The target is ribosomal RNA small subunit methyltransferase G from a Rhodospirillaceae bacterium, possibly a single domain of it. The binder is a 70-residue helical minibinder.

Target sequence: MTRGREIFNENISVSRETLSKLDIYEQLLKKWQPKINLISTKTVDKIWERHFFDSAQIFRLLPRGTKSILDIGTGAGFPGLVLSIMGMPGVNLVEPDKKKCYFLAEVLRSTATSATLHPCRIENVPKAKYDVVTARALAPLDRLIPMVRPYFGPETIGVFPKGHKVKQELTATKKNWKMDIALIQSISDSRGKIVVIKDILGEPNNGQSY

Starting binder sequence: KLTVEEVLNNEELLELLEEMFERFKEFFGEDDDDDDEDFKEFILFMADFFEDIEDFKKQLEFFEKLIKNQ

Computed backbone of the complex, before any changes:
Amino acid sequence: MTRGREIFNENISVSRETLSKLDIYEQLLKKWQPKINLISTKTVDKIWERHFFDSAQIFRLLPRGTKSILDIGTGAGFPGLVLSIMGMPGVNLVEPDKKKCYFLAEVLRSTATSATLHPCRIENVPKAKYDVVTARALAPLDRLIPMVRPYFGPETIGVFPKGHKVKQELTATKKNWKMDIALIQSISDSRGKIVVIKDILGEPNNGQSY
Amino acid sequence: KLTVEEVLNNEELLELLEEMFERFKEFFGEDDDDDDEDFKEFILFMADFFEDIEDFKKQLEFFEKLIKNQ
Repeated sequence: MTRGREIFNENISVSRETLSKLDIYEQLLKKWQPKINLISTKTVDKIWERHFFDSAQIFRLLPRGTKSILDIGTGAGFPGLVLSIMGMPGVNLVEPDKKKCYFLAEVLRSTATSATLHPCRIENVPKAKYDVVTARALAPLDRLIPMVRPYFGPETIGVFPKGHKVKQELTATKKNWKMDIALIQSISDSRGKIVVIKDILGEPNNGQSY
Repeated sequence: KLTVEEVLNNEELLELLEEMFERFKEFFGEDDDDDDEDFKEFILFMADFFEDIEDFKKQLEFFEKLIKNQ
């Protein structure tokens, strides 16, 4: 058991079956990475720390009874595919890159994990309302909000892992958007925060729009 | 190690690849790209990841079901 896997297992409560599925996922990431750009080359030796743990910590933040999750720009499957492996139902993975979609399908097959794959750009995903919307490393928050807003209903929460520049991003975002925001300390990265967003309204000076 | 020639010599696999490639054009773009180099590049890319023809066929069938059932 590597140090990263050991730290994951100490902090994230999952079954041995789930850990075995994440082992398969790690093996596939390492196999495919030389042919496609799934993750940063700097993190290939730190998949458990930088990707699995960083994604898995979101699980406990999701409302009980969550039935649908939209993961926008899922890339190599983060965080959505990790959440699906952990047992979250209704995970929707959005990824426009064909090669990345082949990779995602192979992980789903190899781990016997269910998820919906949308092999398209976000604007072409059917306009449904989701219980949870998430994205990791897709865009700065002020560009991300317009992309995700069409998928927010009254009960929707956005859950967005962010790095050390999150407060700067929030300052820029609040100039254009009125939102109910909570910041949660990342347990996988002491410099990171998880941004939880509700009630995305139009520009701050526009008031509410229905 | 699966080779491109092994793939090209399996008619059943080629038919599955052509069907999947056509469905990809529908999902990834509105315009029909008829560049045969894209199909050959797809085969070259995928063959490296699978040990044999049966493994490759299983992945393609899974992927087709995944997309078709949505």

The structures and the binding outcomes below are all computed; none has been measured.

The starting design lays three helices against the target. From helix 2, Met20 and Phe24 rest on target Tyr102, while Phe27 and Phe28 reach Pro119. From helix 3, Phe45, Met46 and Phe49 cover target Trp32, and Asp48 pairs with Lys35. From helix 4, Phe62, Phe63 and Leu66 press against Ala105 and its neighbors, and Asp55 pairs with Arg109. Each trial swaps residues in the running best, which begins as this design.

### Trial 1

What happens with F49S/D55S/F63Y, one swap on helix 3 and two on helix 4? Predicted affinity falls sharply, and the running best stands. Phe49 had covered target Lys31, Trp32 and Lys35, Asp55 had paired with Arg109, and Phe63 had packed against Cys101, Tyr102 and Ala105. The new model is too uncertain to read contacts from. Losing greasy surface and a charge together may contribute, but the three swaps cannot be separated.

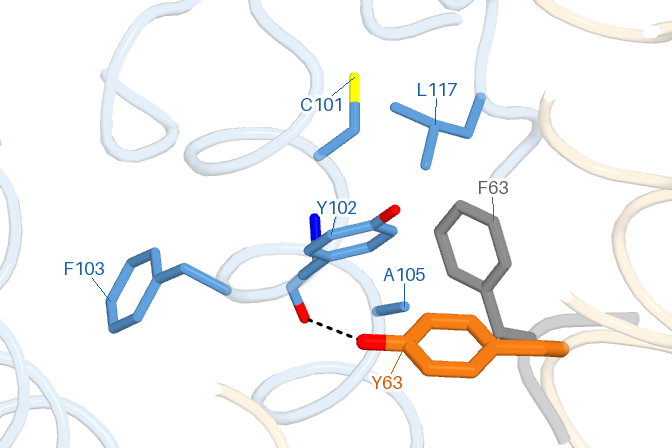
F63Y beside target Cys101, Tyr102 and Ala105, with the old side chain gray, the new one orange and the target's residues blue. Only one of the repeated predictions is pictured each time, with dashes for its possible hydrogen bonds; the text counts only contacts that most of the models share.

### Trial 2

Can helix 3 take a smaller greasy residue, with a polar one on helix 2, in F21H/F49I? Predicted affinity rises, and both swaps are carried forward. Ile49 still covers target Trp32 and Lys35, but gives up Lys31 and the hydrogen bond that the backbone at 49 made to it. Nearby, Phe50 now reaches Trp32. Position 21 has no steady contact before or after. Perhaps the slimmer Ile49 leaves its neighbors more room.

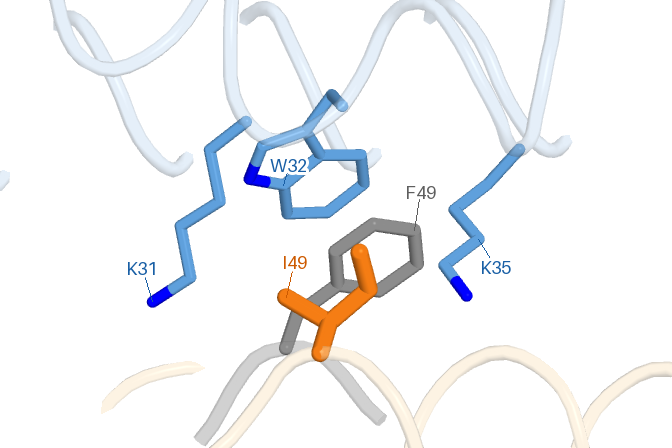
F49I beside target Lys31, Trp32 and Lys35.

### Trial 3

How does M20F/D38S/L60Q fare, with one swap on each of helices 2, 3 and 4? Predicted affinity falls, and the running best is unchanged. Met20 had rested on target Tyr102, Asp38 had paired with Lys98, and Leu60 had only grazed Tyr102; none of the replacements holds a steady contact. Phe45 picks up Tyr102 but loses Lys35. The lost charge pair may matter, though the trial does not isolate it.

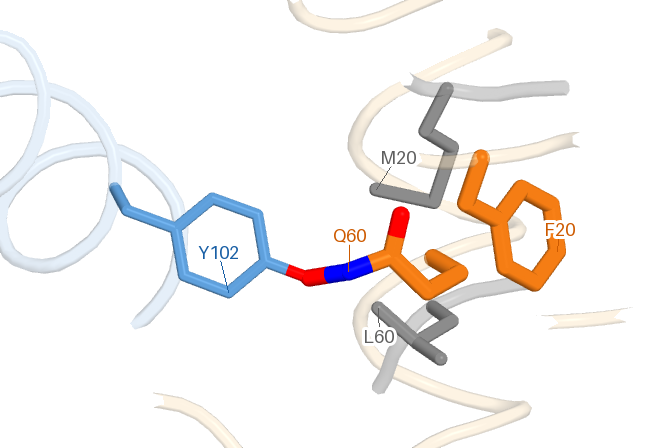
M20F and L60Q near target Tyr102, with the old binder laid onto the new pose.

### Trial 4

What if the loop after helix 3 and the middle of helix 4 change together, as F50I/F62P? Predicted affinity falls sharply, so neither swap is kept. Phe50 had touched target Trp32 and Glu106, and Phe62 had packed against Ala105, Leu108 and Arg109. The model no longer settles on a trustworthy pose. Proline generally fits poorly inside a helix, which makes it a plausible culprit, but F50I came along too.

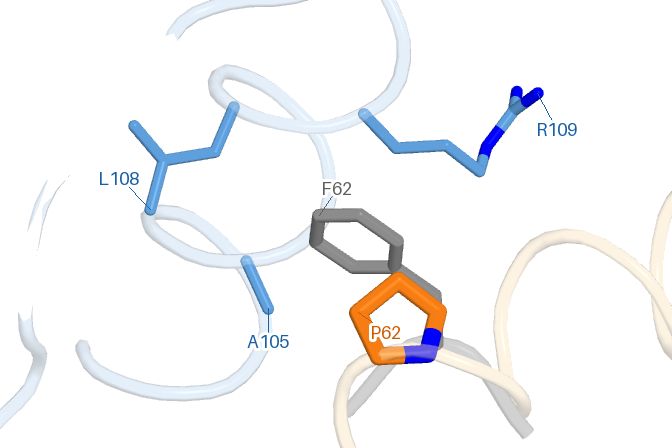
F62P beside target Ala105, Leu108 and Arg109.

### Trial 5

Does helix 2 need a large aromatic at position 28, or will F28L do? Predicted affinity rises, and Leu28 joins the running best. Phe28 had touched target Pro96, Lys98, Pro119 and Cys120; Leu28 keeps only Pro96. Around it, His21 gains a hydrogen bond to Lys98, Phe24 reaches Cys101 and Phe42 reaches Lys98. A smaller side chain here may let its neighbors settle closer.

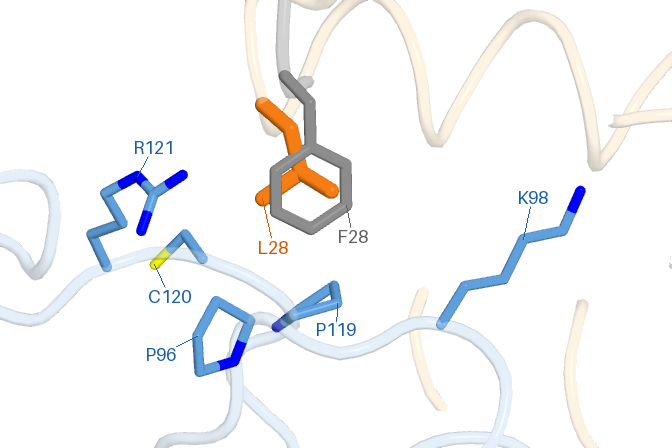
F28L beside target Pro96, Lys98, Pro119 and Cys120.

### Trial 6

Now two helix 3 residues near target Tyr102 trade shapes in F42M/M46L: is that an improvement? Predicted affinity rises, and the pair is carried forward. Met42 keeps Lys98 and Tyr102 and adds Lys99. Leu46 keeps Tyr102 but lets go of Trp32. Leu28 gains Lys98, while His21 loses its hydrogen bond there. Flexible methionine may suit the long lysine side chains, though the gain belongs to the pair.

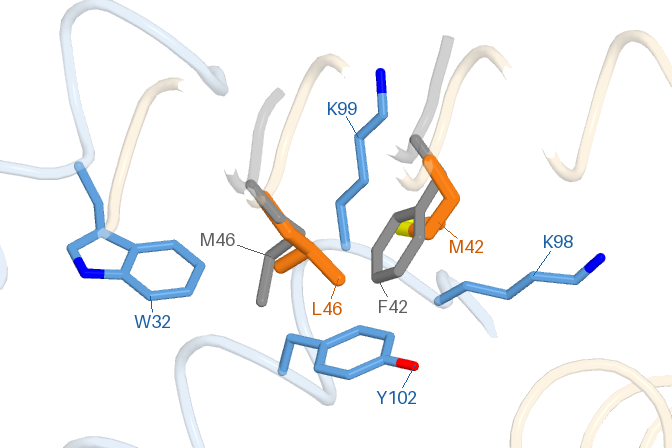
F42M and M46L beside target Trp32, Lys98, Lys99 and Tyr102.

### Trial 7

Would a hydroxyl on helix 2 and a methionine on helix 4 help, as F24Y/L66M? Predicted affinity falls sharply, and the running best stays put. Tyr24 keeps target Lys98, Tyr102 and Pro119 but loses Cys101. Met66 holds all of Leu66's contacts, with Ala105, Leu108 and Leu117. So little changes that the contacts hardly explain the drop; the added polar group at 24 may sit badly in greasy surroundings.

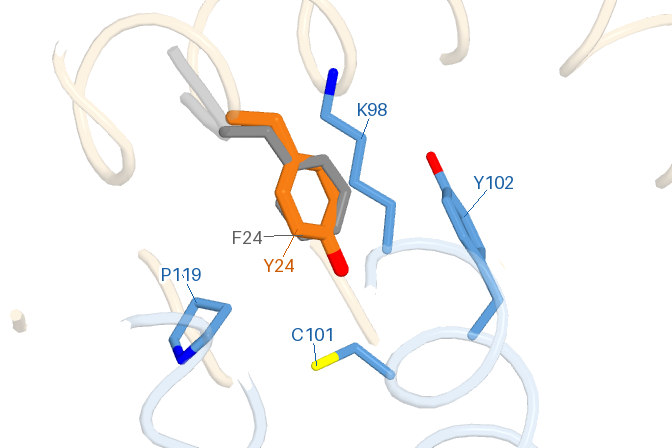
F24Y beside target Lys98, Cys101, Tyr102 and Pro119.

### Trial 8

With lysines nearby, might an acid on helix 3 pay off, in I49E/F63I? Predicted affinity falls sharply, and neither swap is retained. Yet Glu49 does form a salt bridge with target Lys35, its backbone bonds to Lys31, and it still touches Trp32. On helix 4, Ile63 keeps Tyr102 and Ala105 but loses Cys101 and Leu117. Met42 also loses Lys98. These contacts do not account for the size of the fall.

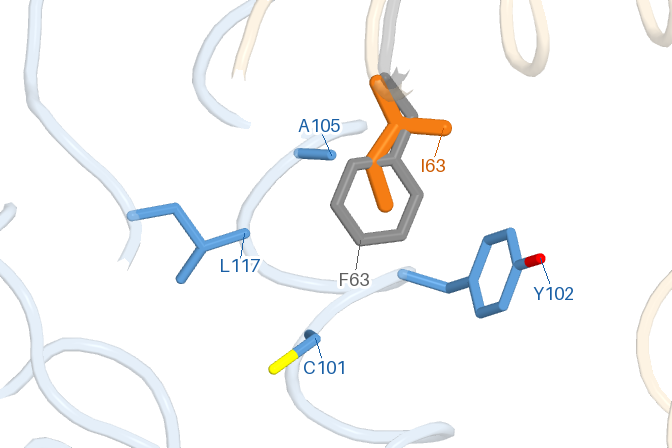
F63I beside target Cys101, Tyr102, Ala105 and Leu117.

### Trial 9

What do three helix 4 swaps, K58N/Q59L/L66M, do together? Predicted affinity rises, and all three are carried forward. Gln59's side chain had bonded to the backbone of target Tyr102 and touched Glu106 and Arg109; Leu59 gives up that bond and Arg109, keeps Glu106 and adds Ala105. Met66 loses Ala105 but holds Leu108 and Leu117. Position 58 merely grazes Arg109 either way. Leu59's greasy match with Ala105 may help, but no swap is isolated.

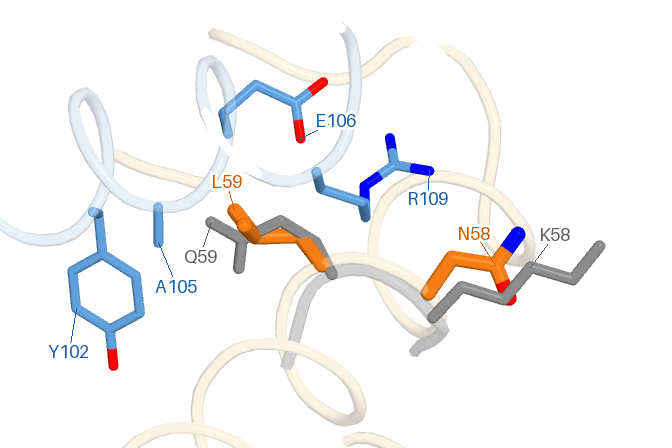
K58N and Q59L beside target Tyr102, Ala105, Glu106 and Arg109.

### Trial 10

Can other greasy side chains stand in on helices 2 and 3, as M20L/F24M/F39I? Predicted affinity holds about level, so the running best remains. Leu20 now rests on target Tyr102, which Met20 only brushed. Met24 keeps Lys98, Tyr102 and Pro119 without Cys101, and position 39 has no steady contact in either version. Similar greasy character may explain the near-even result.

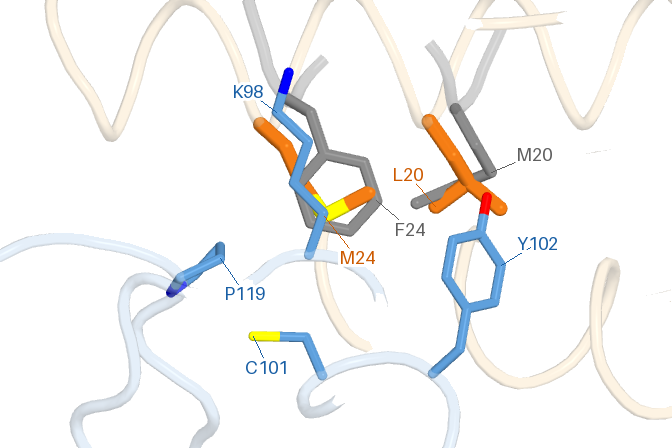
M20L and F24M beside target Lys98, Cys101, Tyr102 and Pro119.

### Trial 11

Do larger aromatics on helix 4 bring more grip, in D55Y/L60F? Predicted affinity falls sharply, and the running best is kept. Tyr55 gains packing and a hydrogen bond with target Glu106, where Asp55 had only skimmed Arg109. Phe60 stays on Tyr102, as Leu60 did. Elsewhere, Leu46 loses Tyr102, Phe50 loses Glu106 and Met66 loses Leu108. The added bulk may be displacing those neighbors.

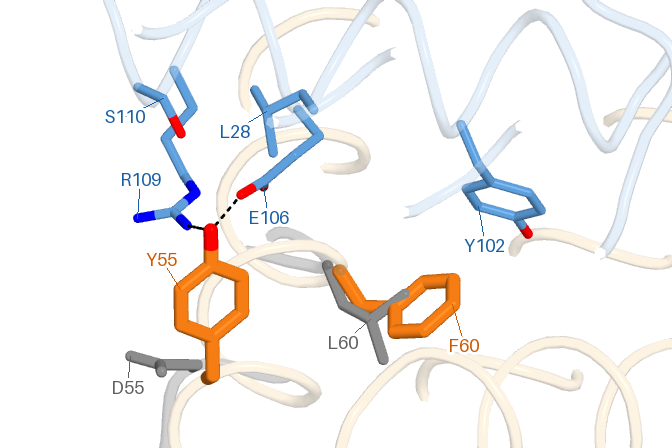
D55Y and L60F beside target Tyr102, Glu106 and Arg109.

### Trial 12

How small can position 28 on helix 2 become: does L28A hold up? Predicted affinity stays about the same, and Leu28 remains. Ala28 gives up target Pro96 and Lys98 for a faint touch on Asn124. Glu30 loses its salt bridge with Lys98 and Phe50 loses Glu106, while Glu41 packs against Lys99. The contacts of Leu28 therefore seem to carry little weight here.

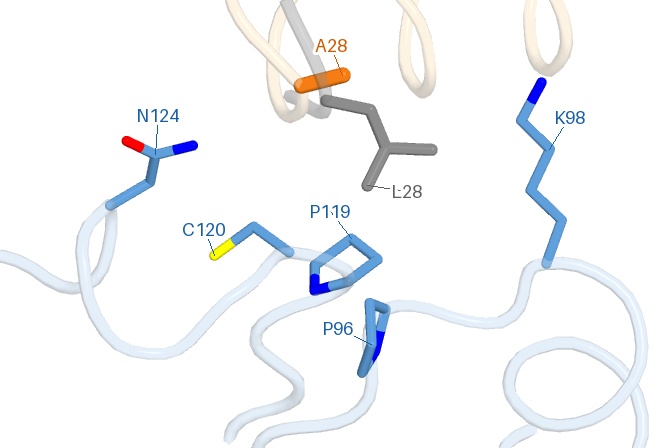
L28A beside target Pro96, Lys98 and Asn124.

### Trial 13

What if the same alanine arrives with two methionines, as F24M/L28A/F63M on helices 2 and 4? Predicted affinity is again about level, and nothing is carried forward. Met24 loses target Cys101; Met63 loses Cys101 and Leu117 but keeps Tyr102 and Ala105. The backbone at Ala28 bonds to Asn124. Met20 gains Tyr102, while Leu60 loses it. Methionine's greasy, flexible side chain may cover enough of the surface in both places.

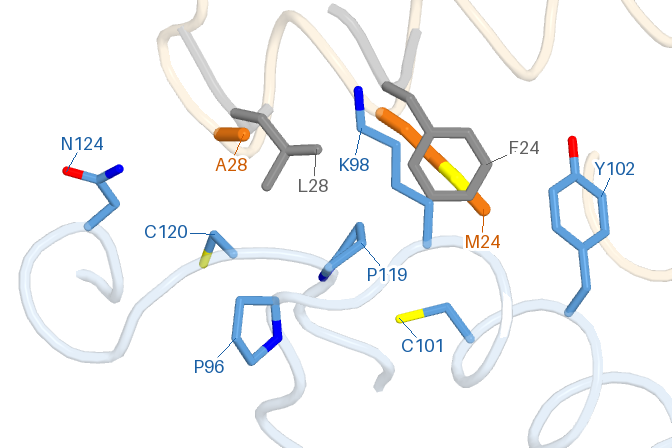
F24M and L28A beside target Lys98, Cys101, Tyr102, Pro119 and Asn124.

### Trial 14

Do edge positions matter, as tested by G29Q/D36E in a loop and on helix 3? Predicted affinity barely moves, and the running best stands. Gln29 just grazes target Asn124, where Gly29 had no steady contact. Position 36 has none before or after, and Glu36 keeps the negative charge. With so little touching the target, a flat result is unsurprising.

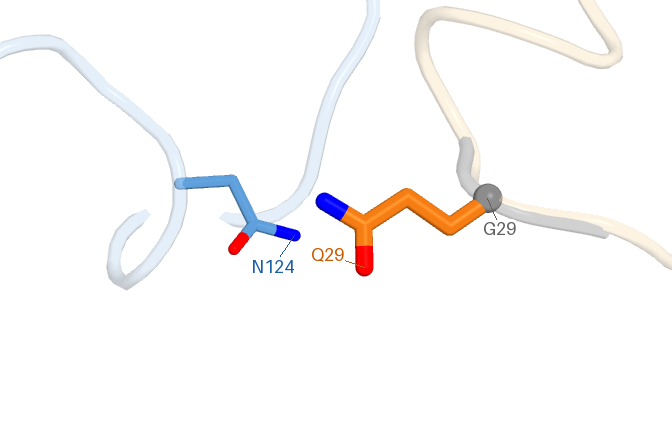
G29Q near target Asn124.

### Trial 15

Is one carbon less on helix 3 tolerable, in L46V? Predicted affinity falls sharply, and Leu46 stays. Leu46 had packed against target Tyr102; Val46 has no steady contact. Phe45 also loses Lys35 and Glu30 loses its salt bridge with Lys98, although His21 gains a hydrogen bond to Lys98 and Leu59 reaches Tyr102. The shorter side chain probably fails to fill the space beside Tyr102.

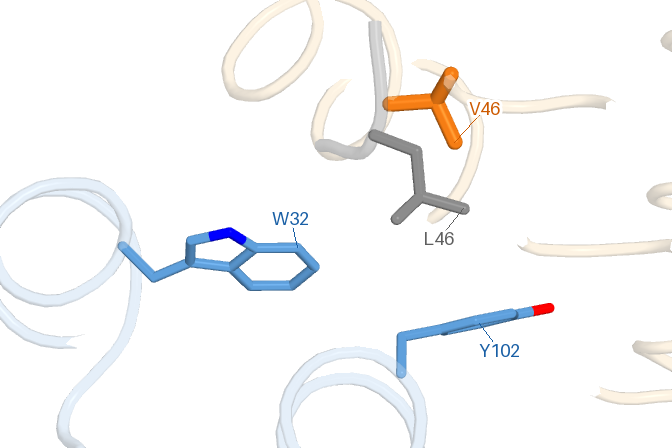
L46V near target Trp32 and Tyr102.

### Trial 16

Must the residue at 27 on helix 2 be aromatic, or does F27L serve? Predicted affinity is about unchanged, and Phe27 is kept. Both side chains pack against target Pro119. Greasy contact, rather than an aromatic ring, may be what counts here.

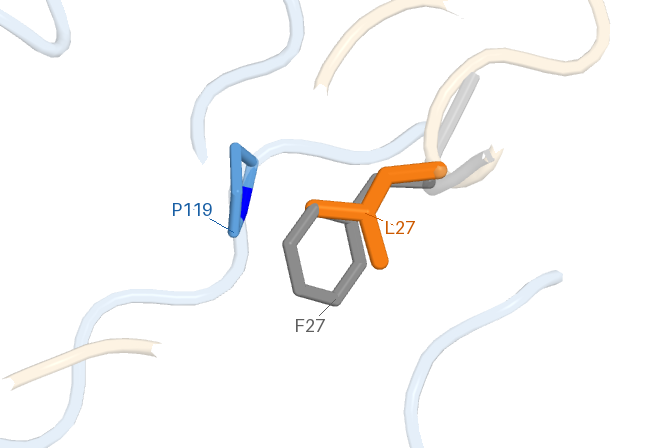
F27L beside target Pro119.

### The final design and its lessons

The overall best is the running best after trial 9, carrying F21H, F28L, F42M, M46L, F49I, K58N, Q59L and L66M. Its predicted affinity is far above the starting design's, and its modelled interface is confident.

Final binder sequence: KLTVEEVLNNEELLELLEEMHERFKEFLGEDDDDDDEDFKEMILFLADIFEDIEDFKNLLEFFEKMIKNQ

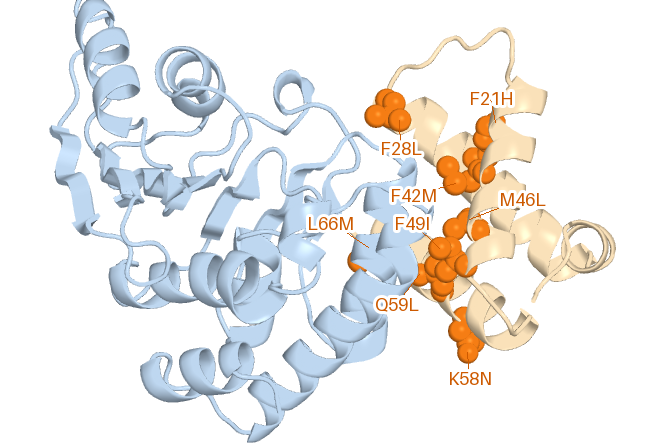
The whole final complex, with the target pale blue, the binder pale orange and the side chains that differ from the start as orange spheres.

The predictions favor a greasy surface centered on target Tyr102, built from binder positions 24, 42, 46, 60 and 63. Position 46 gives the clearest lesson: leucine works, and valine alone costs a great deal. Position 24 accepts phenylalanine or methionine, while tyrosine appears only in a pair that falls sharply. Phenylalanine serves at 63, and methionine is tolerated in company; tyrosine and isoleucine occur only in losing groups. Leucine is the safer choice at 60, since glutamine and phenylalanine both come with losses.

Near Pro96 and Pro119, position 28 favors leucine over phenylalanine and tolerates alanine, while 27 needs only a greasy residue. Against Trp32 and Lys35, isoleucine at 49 belongs to a winning pair; serine and glutamate belong to losing groups. Along Ala105, Leu108 and Leu117, the final design uses Leu59, Phe62 and Met66.

Charge works best around this greasy core: Asp48 pairs with Lys35, Glu41 with Lys99 and Glu30 with Lys98, though losing the last pair is not always costly. The predictions advise against proline at 62 and extra bulk at 55 and 60, with the caution that those swaps were never tried alone. A new hydrogen bond or salt bridge is no guarantee of gain, as Tyr55 and Glu49 show.